# Editing a minibinder against PhnH

The starting design is a 65-residue minibinder that lays two helices and their connecting loop against PhnH, a phosphonate metabolism protein from Desulfuromusa. All the structures and binding effects described here come from computation, with no measurement behind them.

Target sequence: MESSPQHCLDNHACFRQLIQAMSRPGKIYQMPDAVGTTFVTSLLRLLDAIVDQQSSCHLINNNPELEDKIATKTGAQFTDPQAADFLLALSGSSQGKITVAKRGQPELPNAGATILFGVERLTAGTEKTGTKLTGPGIKDVVYPQIEGWDDADLKQLQTINVVFPLGIDSIFLDQNSRLMCIPRSTRIGDN

Starting design: MKEVIKKLENLMKEYKEIKENGDEDVFMGDVTRVIRLILRKLKKKAENDPEFQKEVDEIIKLLEQ

This is the structural model for those sequences.
Amino acid sequence: MESSPQHCLDNHACFRQLIQAMSRPGKIYQMPDAVGTTFVTSLLRLLDAIVDQQSSCHLINNNPELEDKIATKTGAQFTDPQAADFLLALSGSSQGKITVAKRGQPELPNAGATILFGVERLTAGTEKTGTKLTGPGIKDVVYPQIEGWDDADLKQLQTINVVFPLGIDSIFLDQNSRLMCIPRSTRIGDN
Amino acid sequence: MKEVIKKLENLMKEYKEIKENGDEDVFMGDVTRVIRLILRKLKKKAENDPEFQKEVDEIIKLLEQ
């Protein structure tokens, strides 16, 4: 039995956190009802908010059991990284596959991929400890500290997202169900 | 549906005063990509409610402007 419209809205808190995170890049938001929740449970809730049977996913590190859970929860199909709408880098590293991901077309920039990084810990950082972010939705500058993120992917995102409106949006989920986004319009570092 | 529209309007109003290095259209582009995904998910979950689906479609059209 399909859910009623009111049941669809019962999960709006997760939708709200995603919208806020994309609106305020680098700010860290807590997913609701996270006490006693595993990373996988929070991941599935997050994916269920934005992924459906029209979506394709690629899981960077092979994990058939987790693929099955994601497909069951969302209806998504799994495919190669160059064709996927969502790349799932749950160990904090795309292992170079971010370089072949879809970046969109000038007429269809929404066709670019979204990458979800599973990381160890998201905290507010400082100029010395964090990753410098500037751009739309950031008042001056923000310095999130992203523990467990592959520095190679940071460097690749800097390059991939230079040609706005093309690029890749990034979502980060940590082991305590904290959420943060870096959309393609966000400048990482000084260059 | 009117509740969804109000939530979107309130969110955009709350963040509209953020001084940004980019323009407002770029900021709305980032937010719109996520909103479009969410609305598609909501439309799918409400398959058996044609009036709700119509309202979702109208919101999607507004975001594509």

The binder's second helix makes most of the contact. Its V34, I35, L37, I38 and L42 cover a hydrophobic patch formed by the target's F15, L18, I19, M22, I50 and F86. Around that patch, binder R33, R40 and K41 form salt bridges with the target's D169, D52 and D48, respectively. The first helix runs along the target from H12 to R24, and the loop's V26 and F27 sit by the target's P136. Each variant is built on the best design so far, called the template, and compared with it.

1. The first variant combines E20D, R33F and L37W, and is predicted to be harmful. It has no reliable pose, so only the old contacts offer clues. Binder E20 has no consistent partner, but R33 pairs with the target's D169, and L37 fits against the target's I50 and F86. Phenylalanine cannot keep the salt bridge, and tryptophan may be too large for the leucine's place. The template stays.

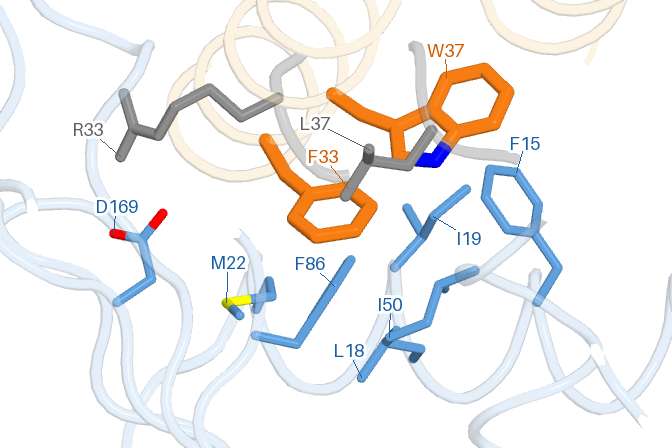
R33F and L37W near the target's I50, F86 and D169, with old side chains in gray, new ones in orange and target residues in blue. Dashes in these pictures mark polar contacts in a single prediction; some don't hold up in repeat predictions, and the text doesn't count them.

2. R40K, in the second helix, is predicted to be harmless, with no real gain. The arginine forms a salt bridge with the target's D52 and a hydrogen bond with S55. Lysine keeps the bridge and hydrogen-bonds to the target's Q54 instead. Either positive side chain seems to serve here, and the template keeps R40.

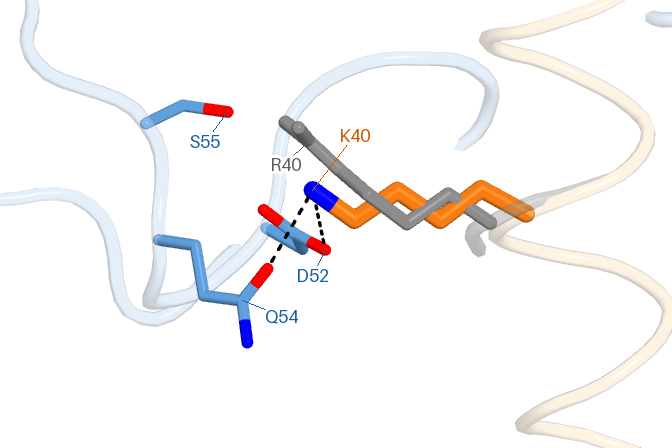
R40K beside the target's D52, Q54 and S55.

3. On its own, E20D is predicted to be neutral. This first-helix position lies at the fringe, where the aspartate only grazes the target's G137 and I138. The edit is not kept, but it suggests that the trouble in variant 1 comes from R33F, L37W or both.

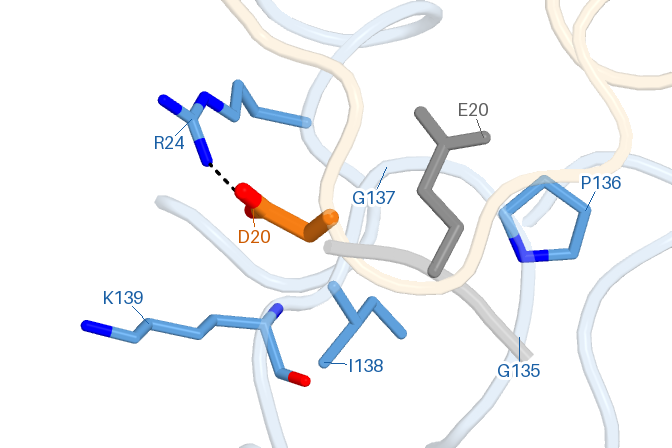
E20D with the target's R24 and the loop from G135 to K139.

4. Together, K7I, V31N and R36I are predicted to be harmful, and no dependable pose emerges. In the template, K7 touches the target's H12, V31 rests against S23, and R36 just brushes N110. Asparagine is more polar than valine and may be costly to bury at position 31, though its effect cannot be separated from the others. All three edits are dropped.

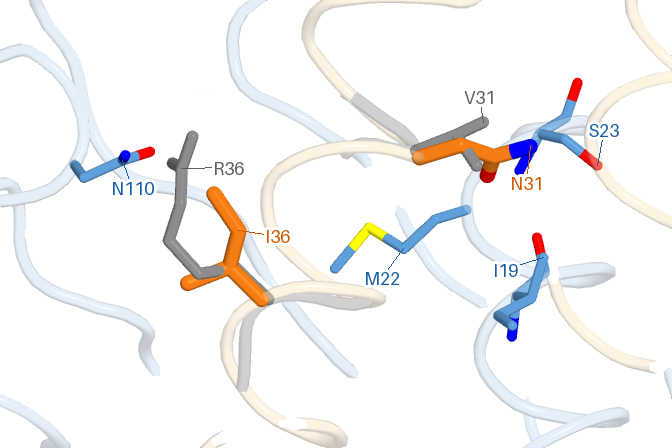
V31N and R36I near the target's I19, M22, S23 and N110.

5. The prediction for F27I, K41E and L42F is that they are harmful as a set. The binding arrangement becomes uncertain. Binder K41 normally pairs with the target's D48 and donates hydrogen bonds to the backbone of D48 and V51. Glutamate can do neither and would face a like charge, making it a plausible culprit. The other edits alter contacts with the target's P136 loop and F15, and may contribute. The template is unchanged.

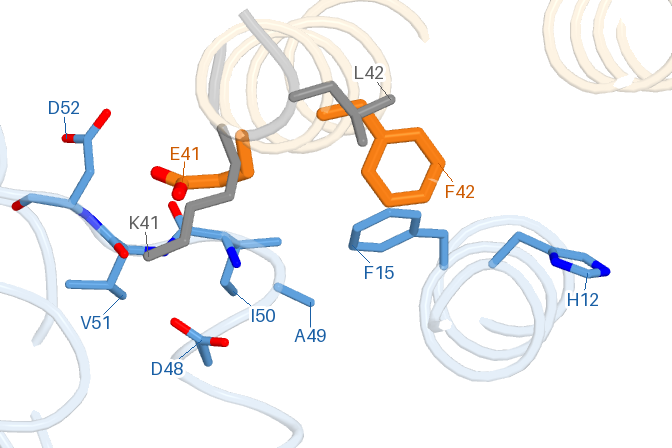
K41E and L42F near the target's F15, D48 and V51, with the variant laid onto the template's pose.

6. F27D, in the binder's loop, is predicted to be very helpful. The phenylalanine lies against the target's S23, P136 and G137, whereas the aspartate touches P136 and S185, and the binder shifts. Binder E24 gains a backbone-to-backbone hydrogen bond with the target's G137, E14 hydrogen-bonds to Q20, and I18 meets S23. In exchange, binder Y15 leaves the target's S23, and V26 leaves P136 and F164. The smaller, polar side chain probably lets the loop settle in a way the ring obstructs. This variant becomes the template.

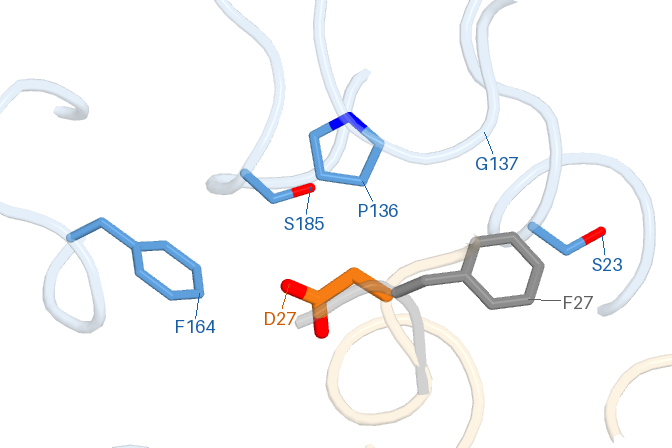
F27D among the target's S23, P136, G137, F164 and S185.

7. N10A, E14M and K44L are predicted to be helpful in combination. In the first helix, M14 gives up the glutamate's salt bridge to the target's R16 and hydrogen bond to Q20, but lies against both and also reaches I19. In the second, L44 rests along the target's D52, Q53 and Q54, where lysine only skims Q53. Position 10 stays in light contact. Added nonpolar contact and alanine's preference for helices could both contribute, but no edit can be credited alone. All three join the template.

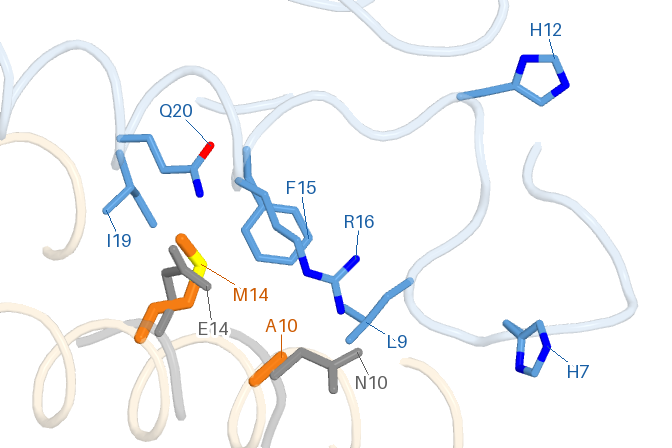
E14M and N10A facing the target's H12, F15, R16, I19 and Q20.

8. With K6P, D27E and K41R, the variant is predicted to be very harmful. No trustworthy pose remains. Binder K6 hardly meets the target, but proline there could disrupt the first helix. The other edits keep their charges while enlarging side chains that may need a close fit: D27 by the target's P136 and S185, and K41 by D48 and V51. None is carried forward.

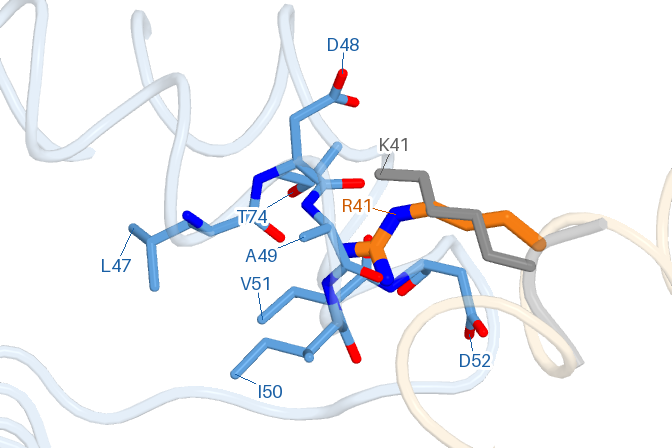
K41R near the target's D48, V51 and D52, with the variant laid onto the template's pose.

9. D25N, R33H and R40L are together predicted to be strongly harmful. Binder H33 touches the target's N110 but loses the salt bridge to D169. L40 only grazes the target's D52, losing both that bridge and the hydrogen bond to S55. Loop position 25 keeps its faint contacts. The lost charge pairs are the likeliest explanation, consistent with lysine being tolerated at position 40. The template stands.

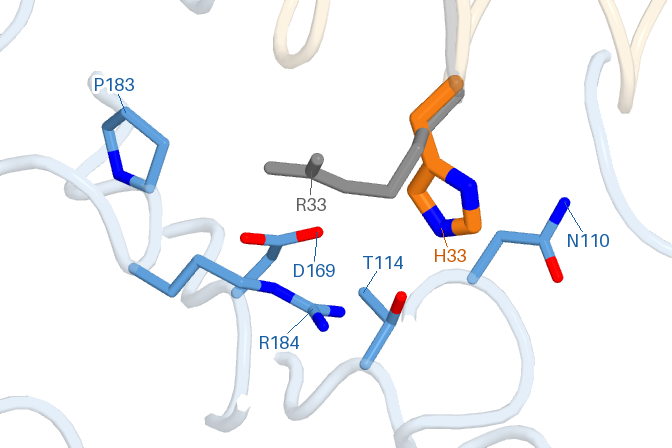
R33H near the target's N110, D169 and R184.

10. Combining K6I, D30Y and I35E is predicted to be very harmful. Binder I6 reaches the target's H12, and Y30 lies against I19, M22 and D169, but the hydrogen bond from D30 to the target's S185 is gone. E35 loses the isoleucine's contact with the target's I19. The binder shifts, and its E24 lets go of the target's R24 and G137. A bulky ring and a charge beside the hydrophobic patch may both disturb the fit, and the variant is set aside.

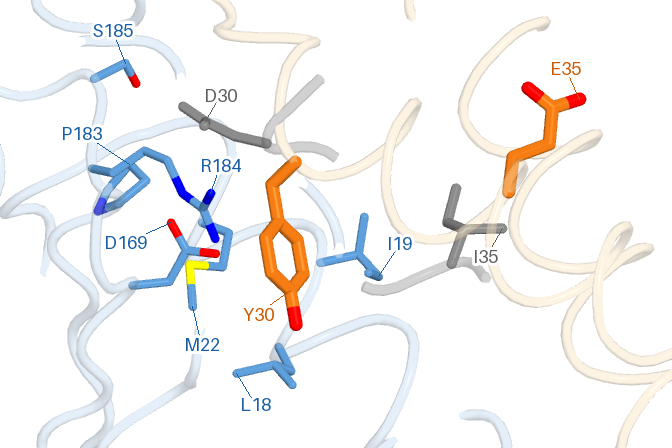
D30Y and I35E near the target's I19, M22, D169 and S185.

11. The single edit I38K is predicted to be strongly harmful. The isoleucine sits in the hydrophobic patch against the target's F15 and I19. Lysine still touches F15 and hydrogen-bonds to the target's N11, but leaves I19. The binder's loop also changes partners, with D23 and D25 replacing E24 at the target's R24 and G137. A charged side chain is probably a poor substitute for branched hydrocarbon here, so I38 stays.

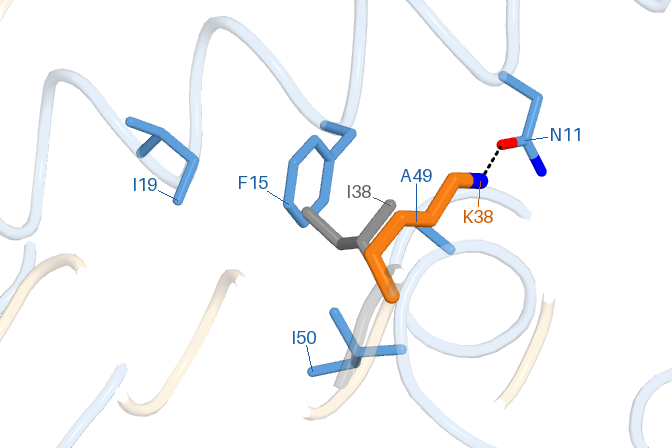
I38K beside the target's N11, F15, I19 and I50.

12. K45E is predicted to be harmless, leaving things about as they are. Although K45 pairs with the target's D48 in the starting design, it has no lasting contact in the current template, and neither does the glutamate. That likely explains why reversing the charge matters so little. The edit is not adopted.

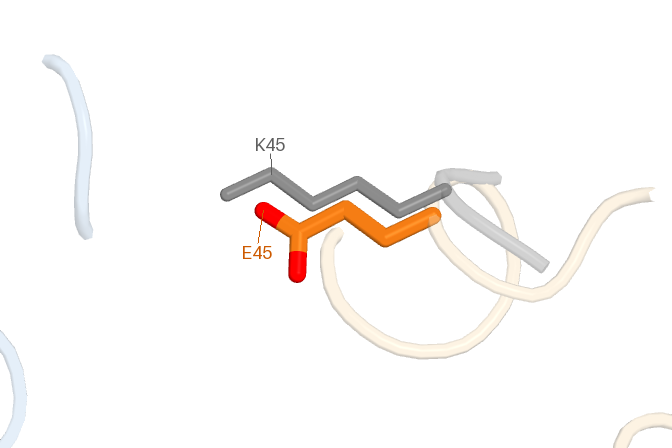
K45E, with no target residue close enough to be drawn.

13. E24K, V26Y and D30M are jointly predicted to be very harmful, and the binder cannot be placed with confidence. In the template, E24 pairs with the target's R24 and lies along G137, I138 and K139, so a lysine would bring positive charge near two positive residues. Tyrosine may crowd the target's S23, and methionine cannot reproduce the aspartate's hydrogen bond to the target's S185. Any of these could matter, and none is kept.

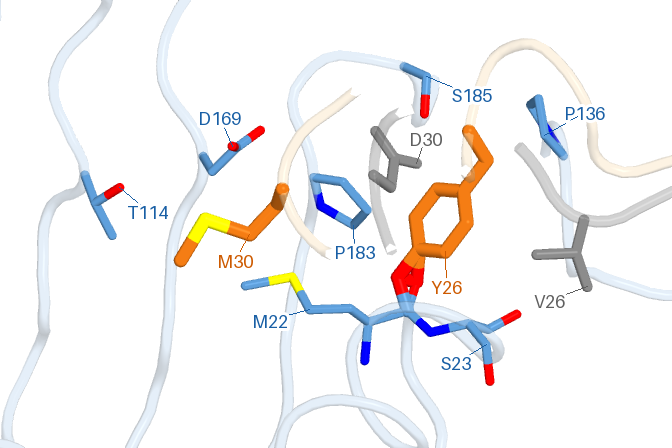
D30M and V26Y near the target's S23, P136, D169 and S185.

14. For K7Y, D30I and V31T, the predicted effect is strongly harmful. Binder Y7 gains hydrogen bonds to the target's backbone at N11 and H12, T31 hydrogen-bonds to S23, and I30 touches M22, P183 and R184. Meanwhile, the bond from binder position 30 to the target's S185 disappears, L11 leaves F15, and L37 leaves F86. The new hydrogen bonds apparently do not make up for what is lost. Removing D30 also ends its like-charge encounter with the target's D169, yet no variant that does so comes out ahead. The template holds.

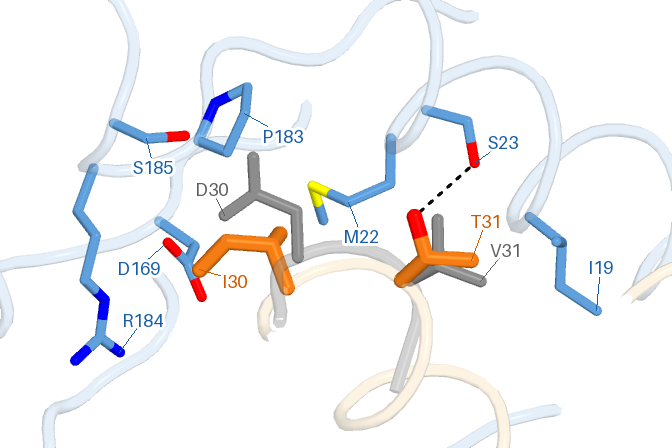
D30I and V31T near the target's M22, S23, D169 and S185.

15. L11F, in the first helix, is predicted to be very harmful. Leucine touches the target's F15, while phenylalanine touches both F15 and I19, so the contacts do not explain the result. The ring may simply be too bulky for this spot. The template keeps L11.

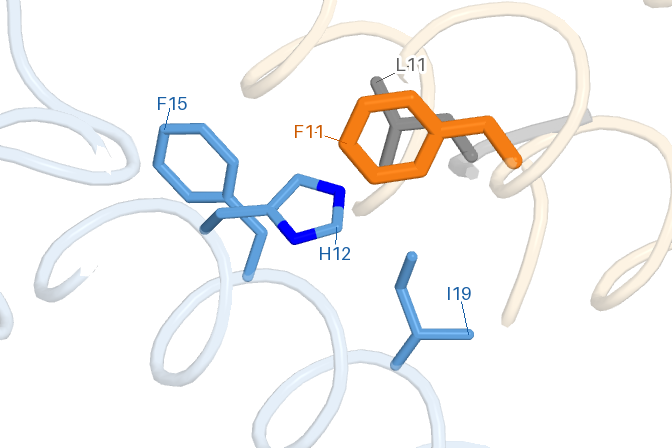
L11F beside the target's H12, F15 and I19.

16. E3S, V26D and K41E make a variant that is predicted to be strongly harmful. It lacks a credible pose. Binder E3 only brushes the target's C8, but V26D puts a charge where valine meets the target's S23, and K41E again sets an acid against the target's D48. Every variant that alters K41 loses its pose, though always alongside other edits. These edits are discarded.

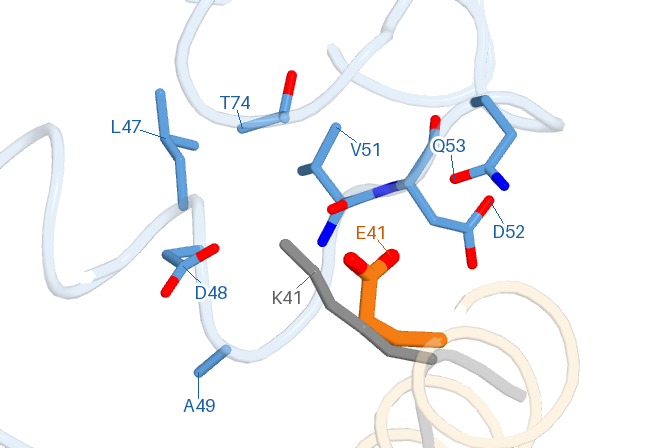
K41E near the target's D48, V51 and D52, with the variant laid onto the template's pose.

The best design overall is variant 7, which carries N10A, E14M, F27D and K44L. It is predicted to be a large improvement on the start, and its modelled interface is confident.

Final design: MKEVIKKLEALMKMYKEIKENGDEDVDMGDVTRVIRLILRKLKLKAENDPEFQKEVDEIIKLLEQ

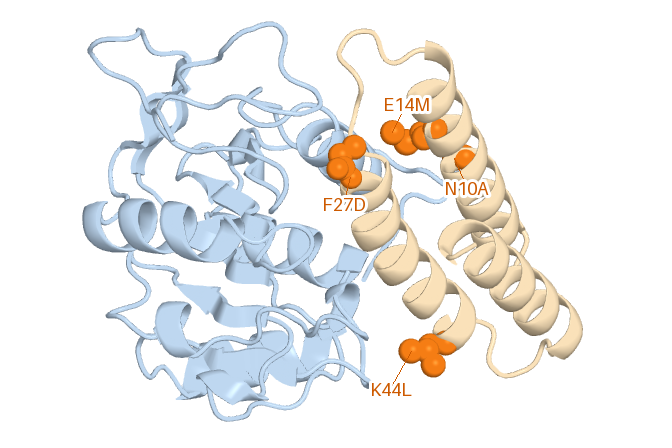
The whole final complex, with the target in pale blue, the binder in pale orange and side chains that differ from the start as orange spheres.

For this target, the predictions favor aliphatic side chains over the patch around F15 and I19, supplied by binder L11, V34, I35, L37 and I38. The clearest things to avoid there are a lysine at 38 and a phenylalanine at 11. At the edges, nonpolar M14 and L44 are favored as a group with A10.

Around the patch, the predictions favor positive side chains facing the target's acids: binder R33 at D169, arginine or lysine at position 40 for D52, and K41 at D48. In and just after the binder's loop, they favor aspartate over phenylalanine at 27, the largest gain seen, and support keeping E24 by the target's R24 and G137 and D30 by its S185. The cases for E24, D30, R33 and K41 rest on combined edits and are less certain. Binder positions 20 and 45 tolerate the edits tried, but swapping the interface's charge pairs for bulk, or adding contacts at the expense of the existing fit, is best avoided.